Q: The target is a GFA family protein from Hansschlegelia quercus, possibly just one domain of it.

Target sequence: MTDEPVRGRCLCGAVAFSAALKSAEMGVCHCGMCRRWTGGVYMYTSIEPASLELSGGDQLRFYASSDFGERGFCSNCGSSLFWRMRDGSGMEVAAQALDDPSSLPFTAEIWMDDKPANYSFANPTRKSPRDEATSFGESAGG

Starting minibinder: DSEEIRVLEDNLHDLIKGIHILKREIKRLKKEHGDSKDENAKKEIKKKKKKLKKLIKKAKKIMKKIRRLRKHQ

The two are predicted to dock like this:
């Protein structure tokens, strides 16, 4: 799989990190929460939570965005850095915070229902509406 | 009413992200291990499927409630 961790930092450098990717791919979430949280397009990649190593963790704050999730940011510069499930079932890093974000193929867009209509990405992505997530995947590819 | 719907939508968003992660992880584990006789991989896939079903159930409940509240606005 991937042997090398990815590395990144917030804008001001107070928070720096390394982590192992679960999959070497980048996605976009178009929901309104992700748009407001980042002030733009939230580009993400999934990381193994136990692999996360931080420097400057006293500057890393988590905002409880819902009963189920938290959003990590730098308290000094405001950079949006992480999203995680509170139950430990998943964690993401903002791909634009990585030192080399271009190494991740852009393959997926989720929550297409909330995407603003005034732009499109040229990349061939799998595009998922919100409701696709709730179909059972026992016999389906997803 | 609009505040209640917003809280439900926030909950739904984070649940949907968690569901996508679990679905992707199950697919990856199945691809790497297939339906082989690797008992550790089978246990891990089963555990994640159980968690996935729980998250999907919660998300569907929230979607139903949002639909209901929007009809009564």
């Amino acid at each position: 799989m991937t042997d090398e961790p990815v590395r990144g930092r917030c804008l001001c450098g107070a928070v720096a990190f390394s982590a192992a990717l679960k999959s070497a791919e980048m996605g976009v979430c178009h929901c309104g929460m992700c748009r407001r949280w980042t002030g733009g397009v939230y580009m993400y990649t999934s990381i193994e939570p136990a692999s996360l190593e931080l420097s400057g963790g006293d500057q890393l704050r988590f905002y409880a965005s819902s009963d189920f999730g938290e959003r990590g940011f730098c308290s000094n510069c405001g950079s949006s850095l992480f999203w995680r499930m509170r139950d430990g079932s998943g964690m993401e890093v903002a791909a634009q915070a990585l030192d080399d974000p271009s190494s991740l193929p852009f393959t997926a867009e989720i929550w297409m229902d909330d995407k603003p209509a005034n732009y499109s990405f040229a990349n061939p992505t799998r595009k998922s509406p919100r409701d696709e997530a709730t179909s059972f995947g026992e016999s389906a590819g997803g | 009413d609009s505040e209640e719907i917003r809280v439900l939508e926030d909950n739904l968003h984070d649940l949907i992200k968690g569901i996508h992660i679990l679905k992707r992880e199950i697919k990856r584990l199945k691809k790497e291990h297939g339906d082989s006789k690797d008992e550790n991989a089978k246990k891990e896939i089963k555990k994640k499927k159980k968690k996935l079903k729980k998250l999907i159930k919660k998300a569907k409940k929230i979607m139903k409630k949002i639909r209901r509240l929007r009809k009564h606005q």

A: Every structure and outcome here is a computed prediction, with nothing measured in a lab.

Q: How do the binder changes R28Y and I62S affect affinity for the target?

A: They probably leave it unchanged, so the starting design stays. Arg28, in the binder's first helix, only grazes target Lys22, as does tyrosine. Ile62, in the second helix, brushes target Phe68, while serine makes no lasting contact. Neither seems to contribute much.

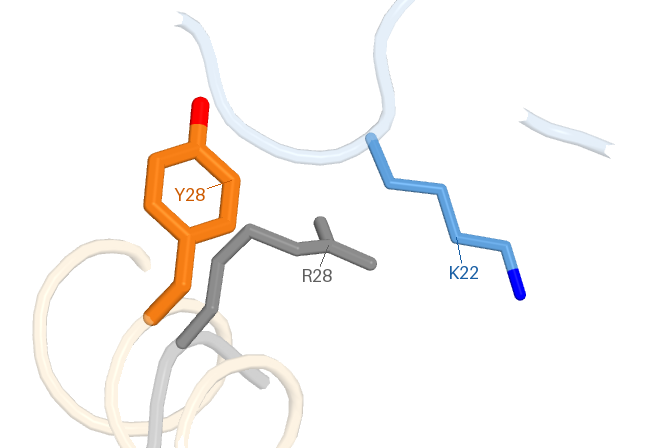
R28Y beside target Lys22, with the old side chain gray, the new one orange and target residues blue. Only one of the repeated predictions is pictured each time, with dashes for its possible hydrogen bonds; the text follows the consensus of the predictions, so the two can differ.

Q: After L15A, I16L and K17H, does the binder hold the target more or less tightly?

A: Less tightly, the predictions suggest. In the first helix, Ala15 still touches target Phe68, and Leu16 keeps target Trp111 and Ala133 but loses Arg130. His17 trades lysine's salt bridge to target Glu92 for a hydrogen bond. Histidine is shorter and mostly uncharged, which may be the cost, though the changes came together.

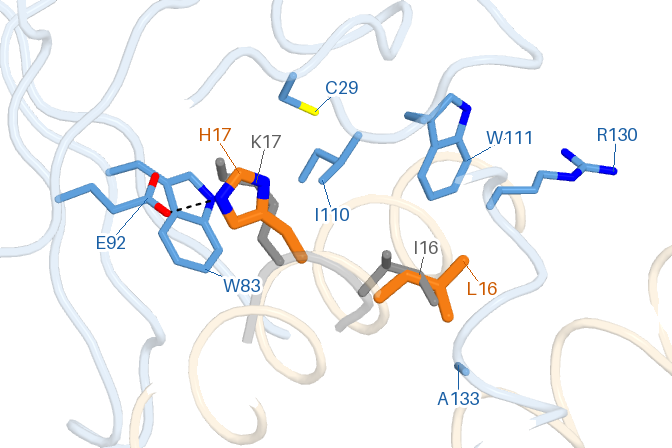
K17H and I16L among target Trp83, Glu92, Trp111 and Arg130.

Q: Is the variant with L15A, I56R and K58W going to bind worse?

A: Yes, it is predicted to be far worse. Binder Ala15 and Trp58 both still meet target Phe68. But Ile56, in the second helix, lies against target Thr134 and Phe136, whereas arginine merely skims Ala133. Replacing that hydrophobic contact with a charge is a plausible cause.

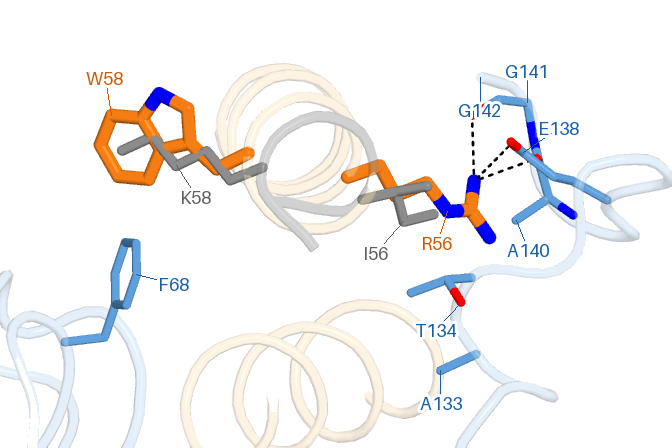
I56R and K58W near target Phe68, Ala133 and Thr134.

Q: Should a variant with K17R and L55F keep, gain or lose binding?

A: It is likely to keep it, and is not carried forward. Binder Arg17 preserves the salt bridge to target Glu92 and adds Tyr42, but approaches the like-charged Arg71. Binder Phe55 rests on target Met85, which leucine hardly reaches. Either long, positive side chain appears to suit position 17.

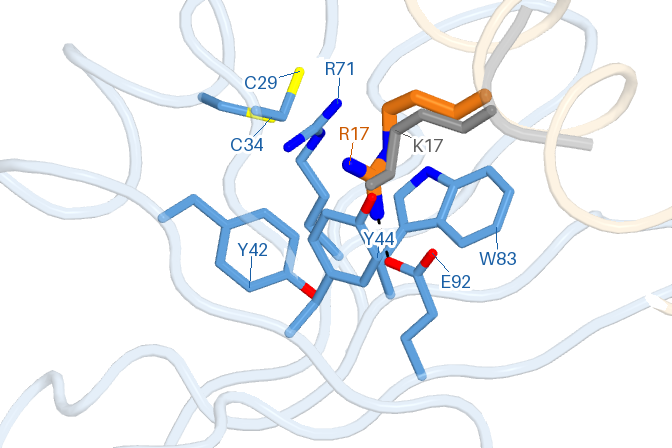
K17R among target Tyr42, Arg71, Trp83 and Glu92.

Q: I need something at least as good as the best design so far. Do E32N and K53L clear that bar?

A: Yes, they are predicted to match it, without replacing it. Binder position 32 has no steady target contact either way. Leu53 gives up lysine's contact with target Phe136, which therefore seems dispensable.

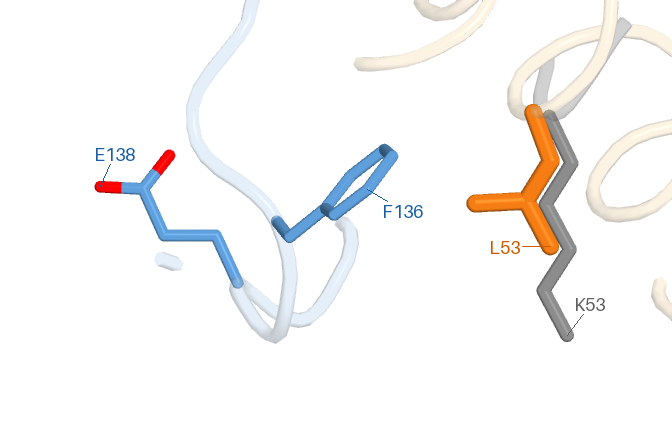
K53L near target Phe136 and Glu138.

Q: What do I19K, K51M and L55M do to affinity?

A: They probably lower it. Binder Lys19 still touches target Ala133, but puts a charge where a hydrophobic side chain may fit better. Binder Met51 exchanges a salt bridge to target Asp87 for contact with Ser89, and Met55 only brushes that region. No single change can be blamed.

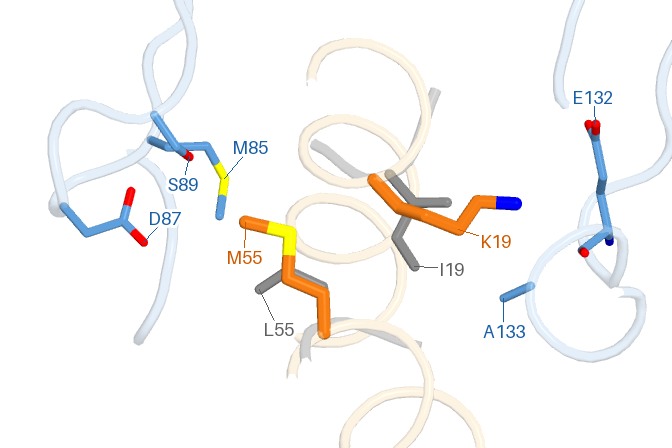
I19K and L55M with target Met85, Asp87, Ser89 and Ala133.

Q: With I21M and L52A, is binding tighter or looser?

A: Tighter, by prediction, and this becomes the best design so far. Binder Met21 keeps isoleucine's contacts with target Trp83 and Gly90, though not Glu92. Ala52 meets target Phe136, which leucine does not, and binder Lys23 now reaches that ring too. A smaller residue may let Phe136 settle against both helices, but the credit belongs to the pair.

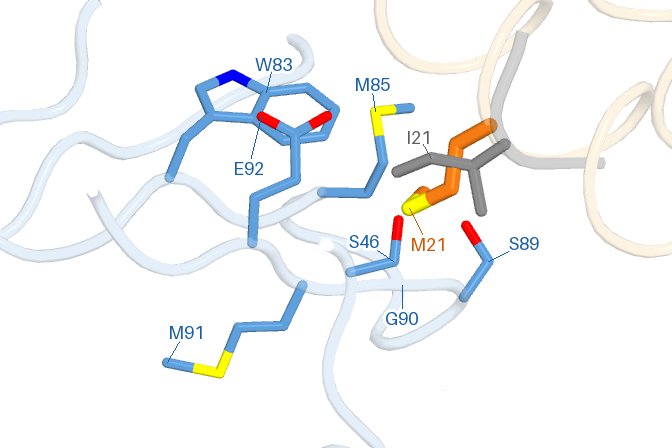
I21M beside target Trp83, Gly90 and Glu92.

Q: Building on that, will S2E and K51L make binding worse?

A: No, it is expected to be about equal, and neither is kept. Binder position 2 stays clear of the target. Leu51 loses the salt bridge to target Asp87 and only grazes it and Ser89, so that bridge appears unnecessary.

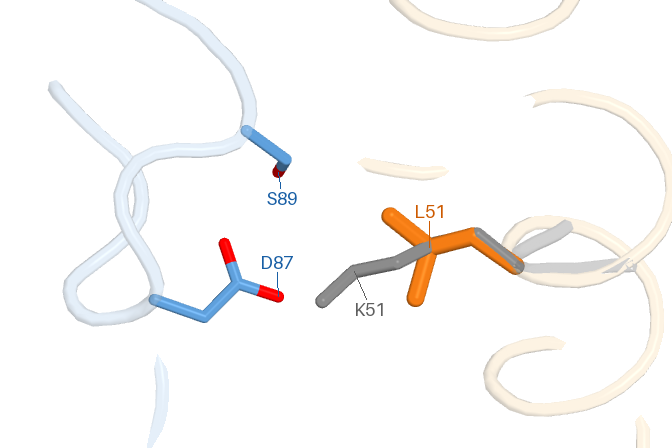
K51L near target Asp87 and Ser89.

Q: Would D14H, L15K and K53N keep, gain or lose binding?

A: They are likely to lose a great deal, and the binder can no longer be placed with confidence. Before the changes, binder Asp14 hydrogen-bonds to target Ser65, Ser66 and Trp83 and pairs with Arg71, while Leu15 and Lys53 touch target Phe68 and Phe136, respectively. Histidine lacks the negative charge for that network, making it my main suspect, though lysine beside Phe68 could also hurt.

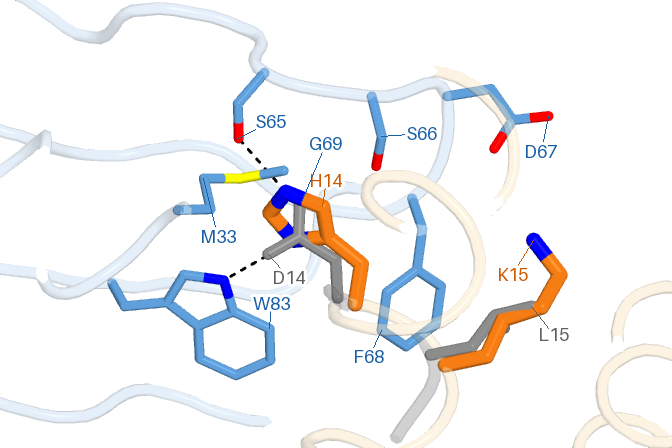
D14H and L15K near target Ser65, Ser66, Phe68 and Trp83.

Q: Does the D10L and K51N variant at least equal the best design so far?

A: No, it falls short in the prediction. Binder Leu10 touches target Met33 just as aspartate does. Asn51 loses the bridge to target Asp87, but so does the tolerated leucine. The contacts leave this drop unexplained.

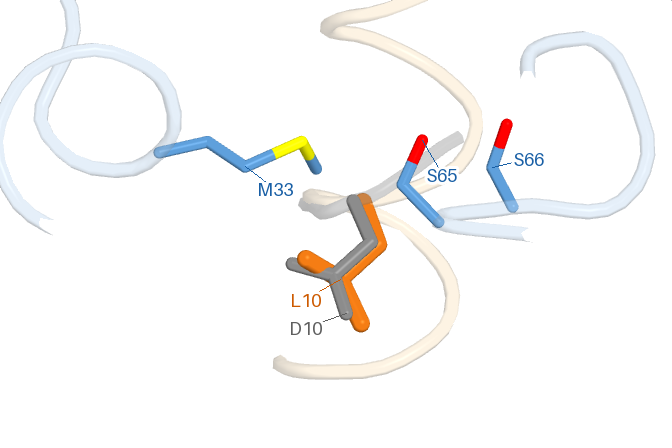
D10L beside target Met33, Ser65 and Ser66.

Q: How does affinity respond to M21R, K51A and A52V?

A: It probably falls. Binder Arg21 hydrogen-bonds to target Ser89 but leaves Trp83 and nears the positive Lys22. Binder Ala51 loses target contact, Val52 stays on target Phe136, and binder Arg24 loses its hydrogen bonds to target Tyr44 and Ser46. Arginine may be a poor substitute for methionine's nonpolar fit against the tryptophan.

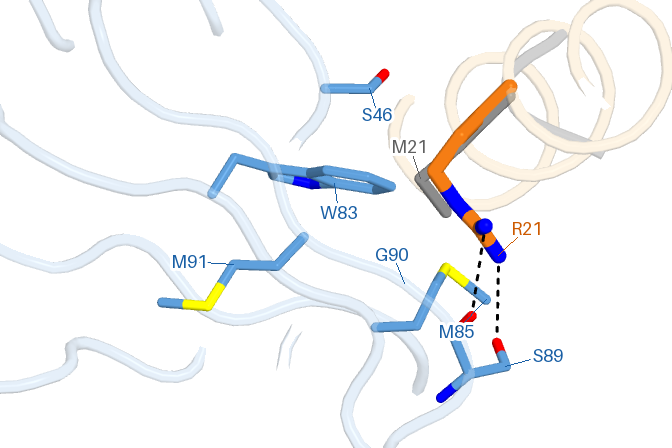
M21R among target Trp83, Ser89 and Gly90.

Q: After H13N, K51L and L55Y, is the grip stronger or weaker?

A: Stronger, the modelling suggests, making this the best design so far. Binder Asn13 keeps histidine's contacts with target Cys31, Met33 and Trp111. Tyr55 lays its ring on target Met85 and hydrogen-bonds to Asp87 and Ser89, where Leu51 gives up the salt bridge. Binder His20 also gains a hydrogen bond to the backbone of target Arg130. Since K51L looks neutral alongside S2E, the gain plausibly comes from Tyr55, Asn13 or both.

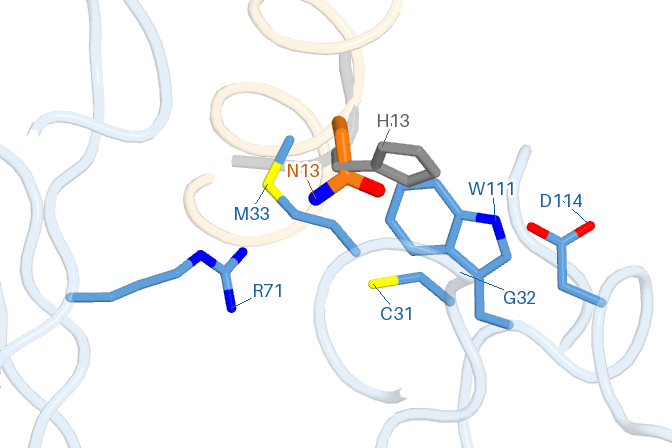
H13N beside target Cys31, Met33 and Trp111.

Q: From this new design, are I16L, K58I and M63K going to weaken binding?

A: No, predicted binding is similar, and they are left out. Binder Leu16 keeps target Trp111 and Arg130. Ile58 mostly withdraws from target Phe68, while Lys63 turns glancing contacts into a salt bridge with target Asp131 and a hydrogen bond to Thr134. Gains and losses may cancel.

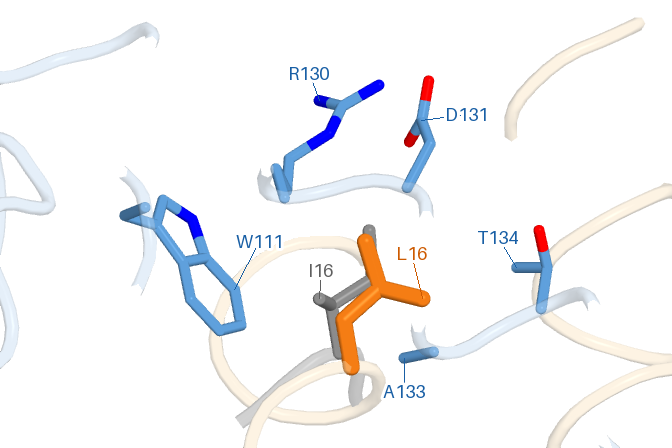
I16L beside target Trp111 and Arg130.

Q: Is binding expected to hold, rise or fall with M21Q and K23F?

A: It is likely to fall. Binder Gln21 stays on target Trp83 and adds hydrogen bonds to Ser46 and Glu92. Phe23 keeps target Phe136 but loses lysine's hydrogen bonds to the backbone of Glu132 and Ala133. The ring's lack of a donor may matter, as may the greater polarity at 21.

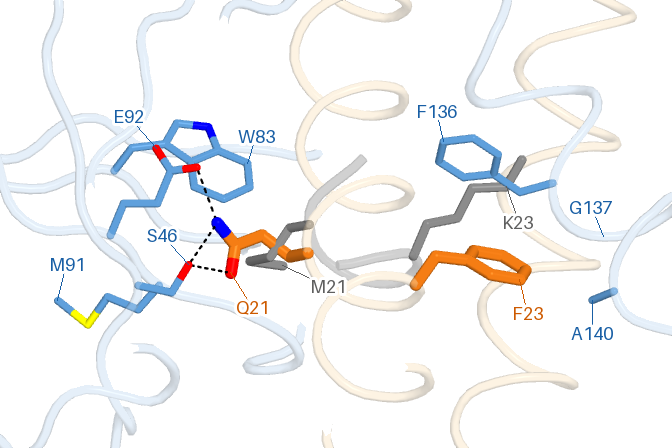
M21Q and K23F with target Ser46, Trp83, Glu92 and Phe136.

Q: Do I19M, K31A and K53R measure up to the best design so far?

A: Yes, they are predicted to match it, so it stands. Binder Met19 keeps target Ala133 and adds Thr134, consistent with a hydrophobic residue suiting this spot. Binder position 31 has no steady contact either way, and Arg53 leaves target Phe136, again apparently without harm.

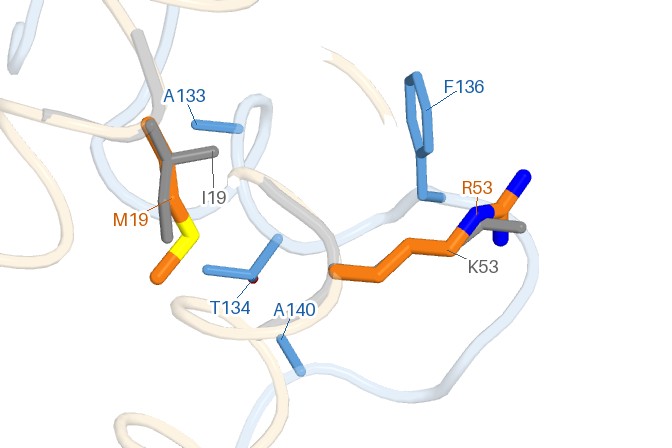
I19M and K53R near target Ala133, Thr134 and Phe136.

Q: What happens to affinity with N11F, N13T and E32D?

A: It probably drops sharply. Binder Asn11 hydrogen-bonds to both the side chain and backbone of target Asp67, whereas phenylalanine can only lie against that loop. Thr13 keeps asparagine's neighbors, and Asp32 loses a hydrogen bond to the backbone of target Met1. The lost bonds to Asp67 are a plausible cause, though not an isolated one.

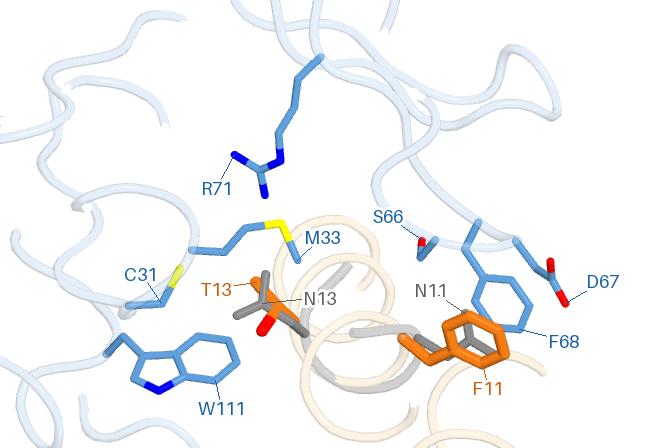
N13T and N11F near target Met33, Asp67, Phe68 and Trp111.

Q: With I16D and K23W, does the binder hold on more or less firmly?

A: Less firmly, according to the prediction. Binder Asp16 loses target Arg130 and sets a charge against Trp111. Trp23 makes no lasting target contact, forfeiting lysine's backbone hydrogen bonds and its contact with Phe136. Either could account for the decline.

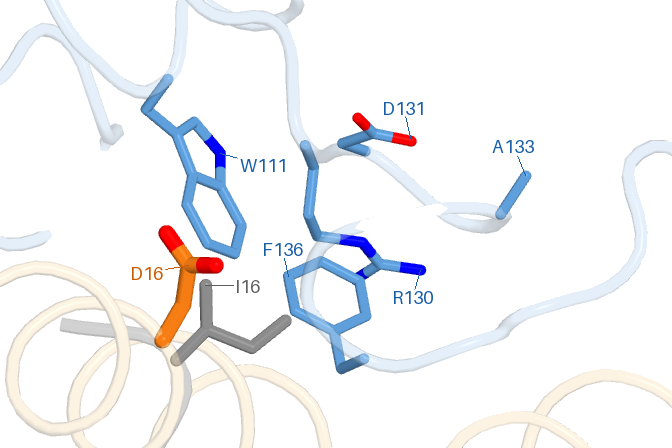
I16D beside target Trp111 and Arg130.

Q: Will the I16L and K23R variant bind worse?

A: No, about equally in the modelling, and it is not adopted. Binder Leu16 keeps target Trp111 and Arg130 and adds Ala133. Arg23 retains target Phe136 and the hydrogen bond to the Glu132 backbone, suggesting that a flexible, positive donor serves here.

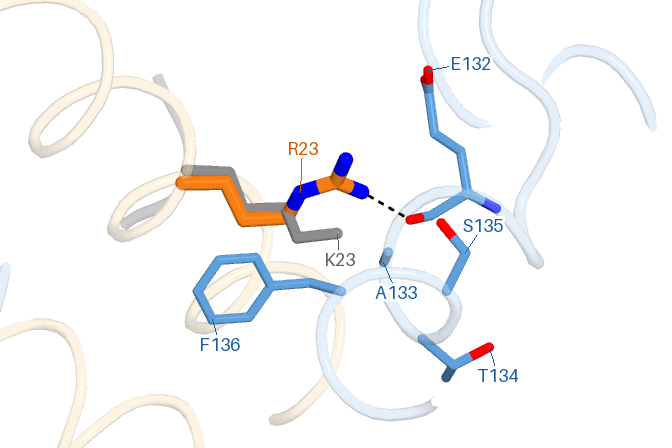
K23R near target Glu132, Ala133 and Phe136.

Q: Which design is best overall?

A: The one carrying H13N, I21M, K51L, L52A and L55Y, which is predicted to bind far better than the starting design.

Final sequence: DSEEIRVLEDNLNDLIKGIHMLKREIKRLKKEHGDSKDENAKKEIKKKKKLAKKYIKKAKKIMKKIRRLRKHQ

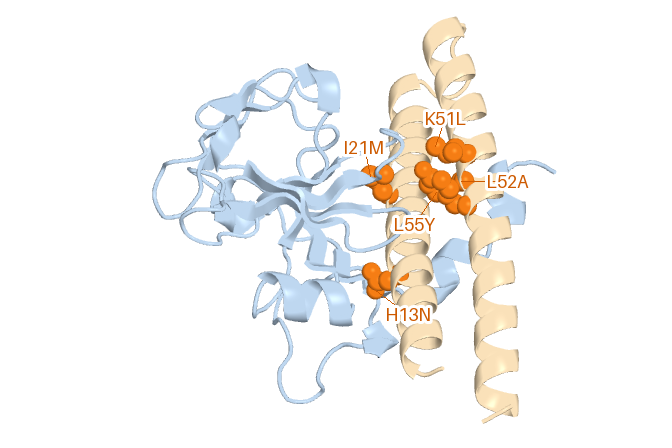
The final complex, with the target pale blue, the binder pale orange and the changed side chains as orange spheres.

Q: What does this target want from a binder?

A: The predictions favor a first helix with polar anchors: Asn11 for target Asp67, Asp14 for target Ser65, Ser66, Arg71 and Trp83, lysine or arginine at 17 for target Glu92, and either again at 23 for the target backbone around Glu132. Between them, they favor hydrophobic side chains: isoleucine or leucine at 16 against target Trp111, isoleucine or methionine at 19 against Ala133, and methionine at 21 against Trp83. Asn13 also fits beside target Trp111.

On the second helix, they favor a small Ala52 and a hydrophobic Ile56 at target Phe136, plus Tyr55 to cover target Met85 and hydrogen-bond to Asp87 and Ser89. Binder positions 2, 31, 53 and 62 look tolerant.

Because the changes come in groups, individual effects remain inferences. Still, the predictions argue against charges at binder positions 15, 16, 19, 21 and 56, and against aromatic rings in place of the polar side chains at 11, 14, 17 and 23.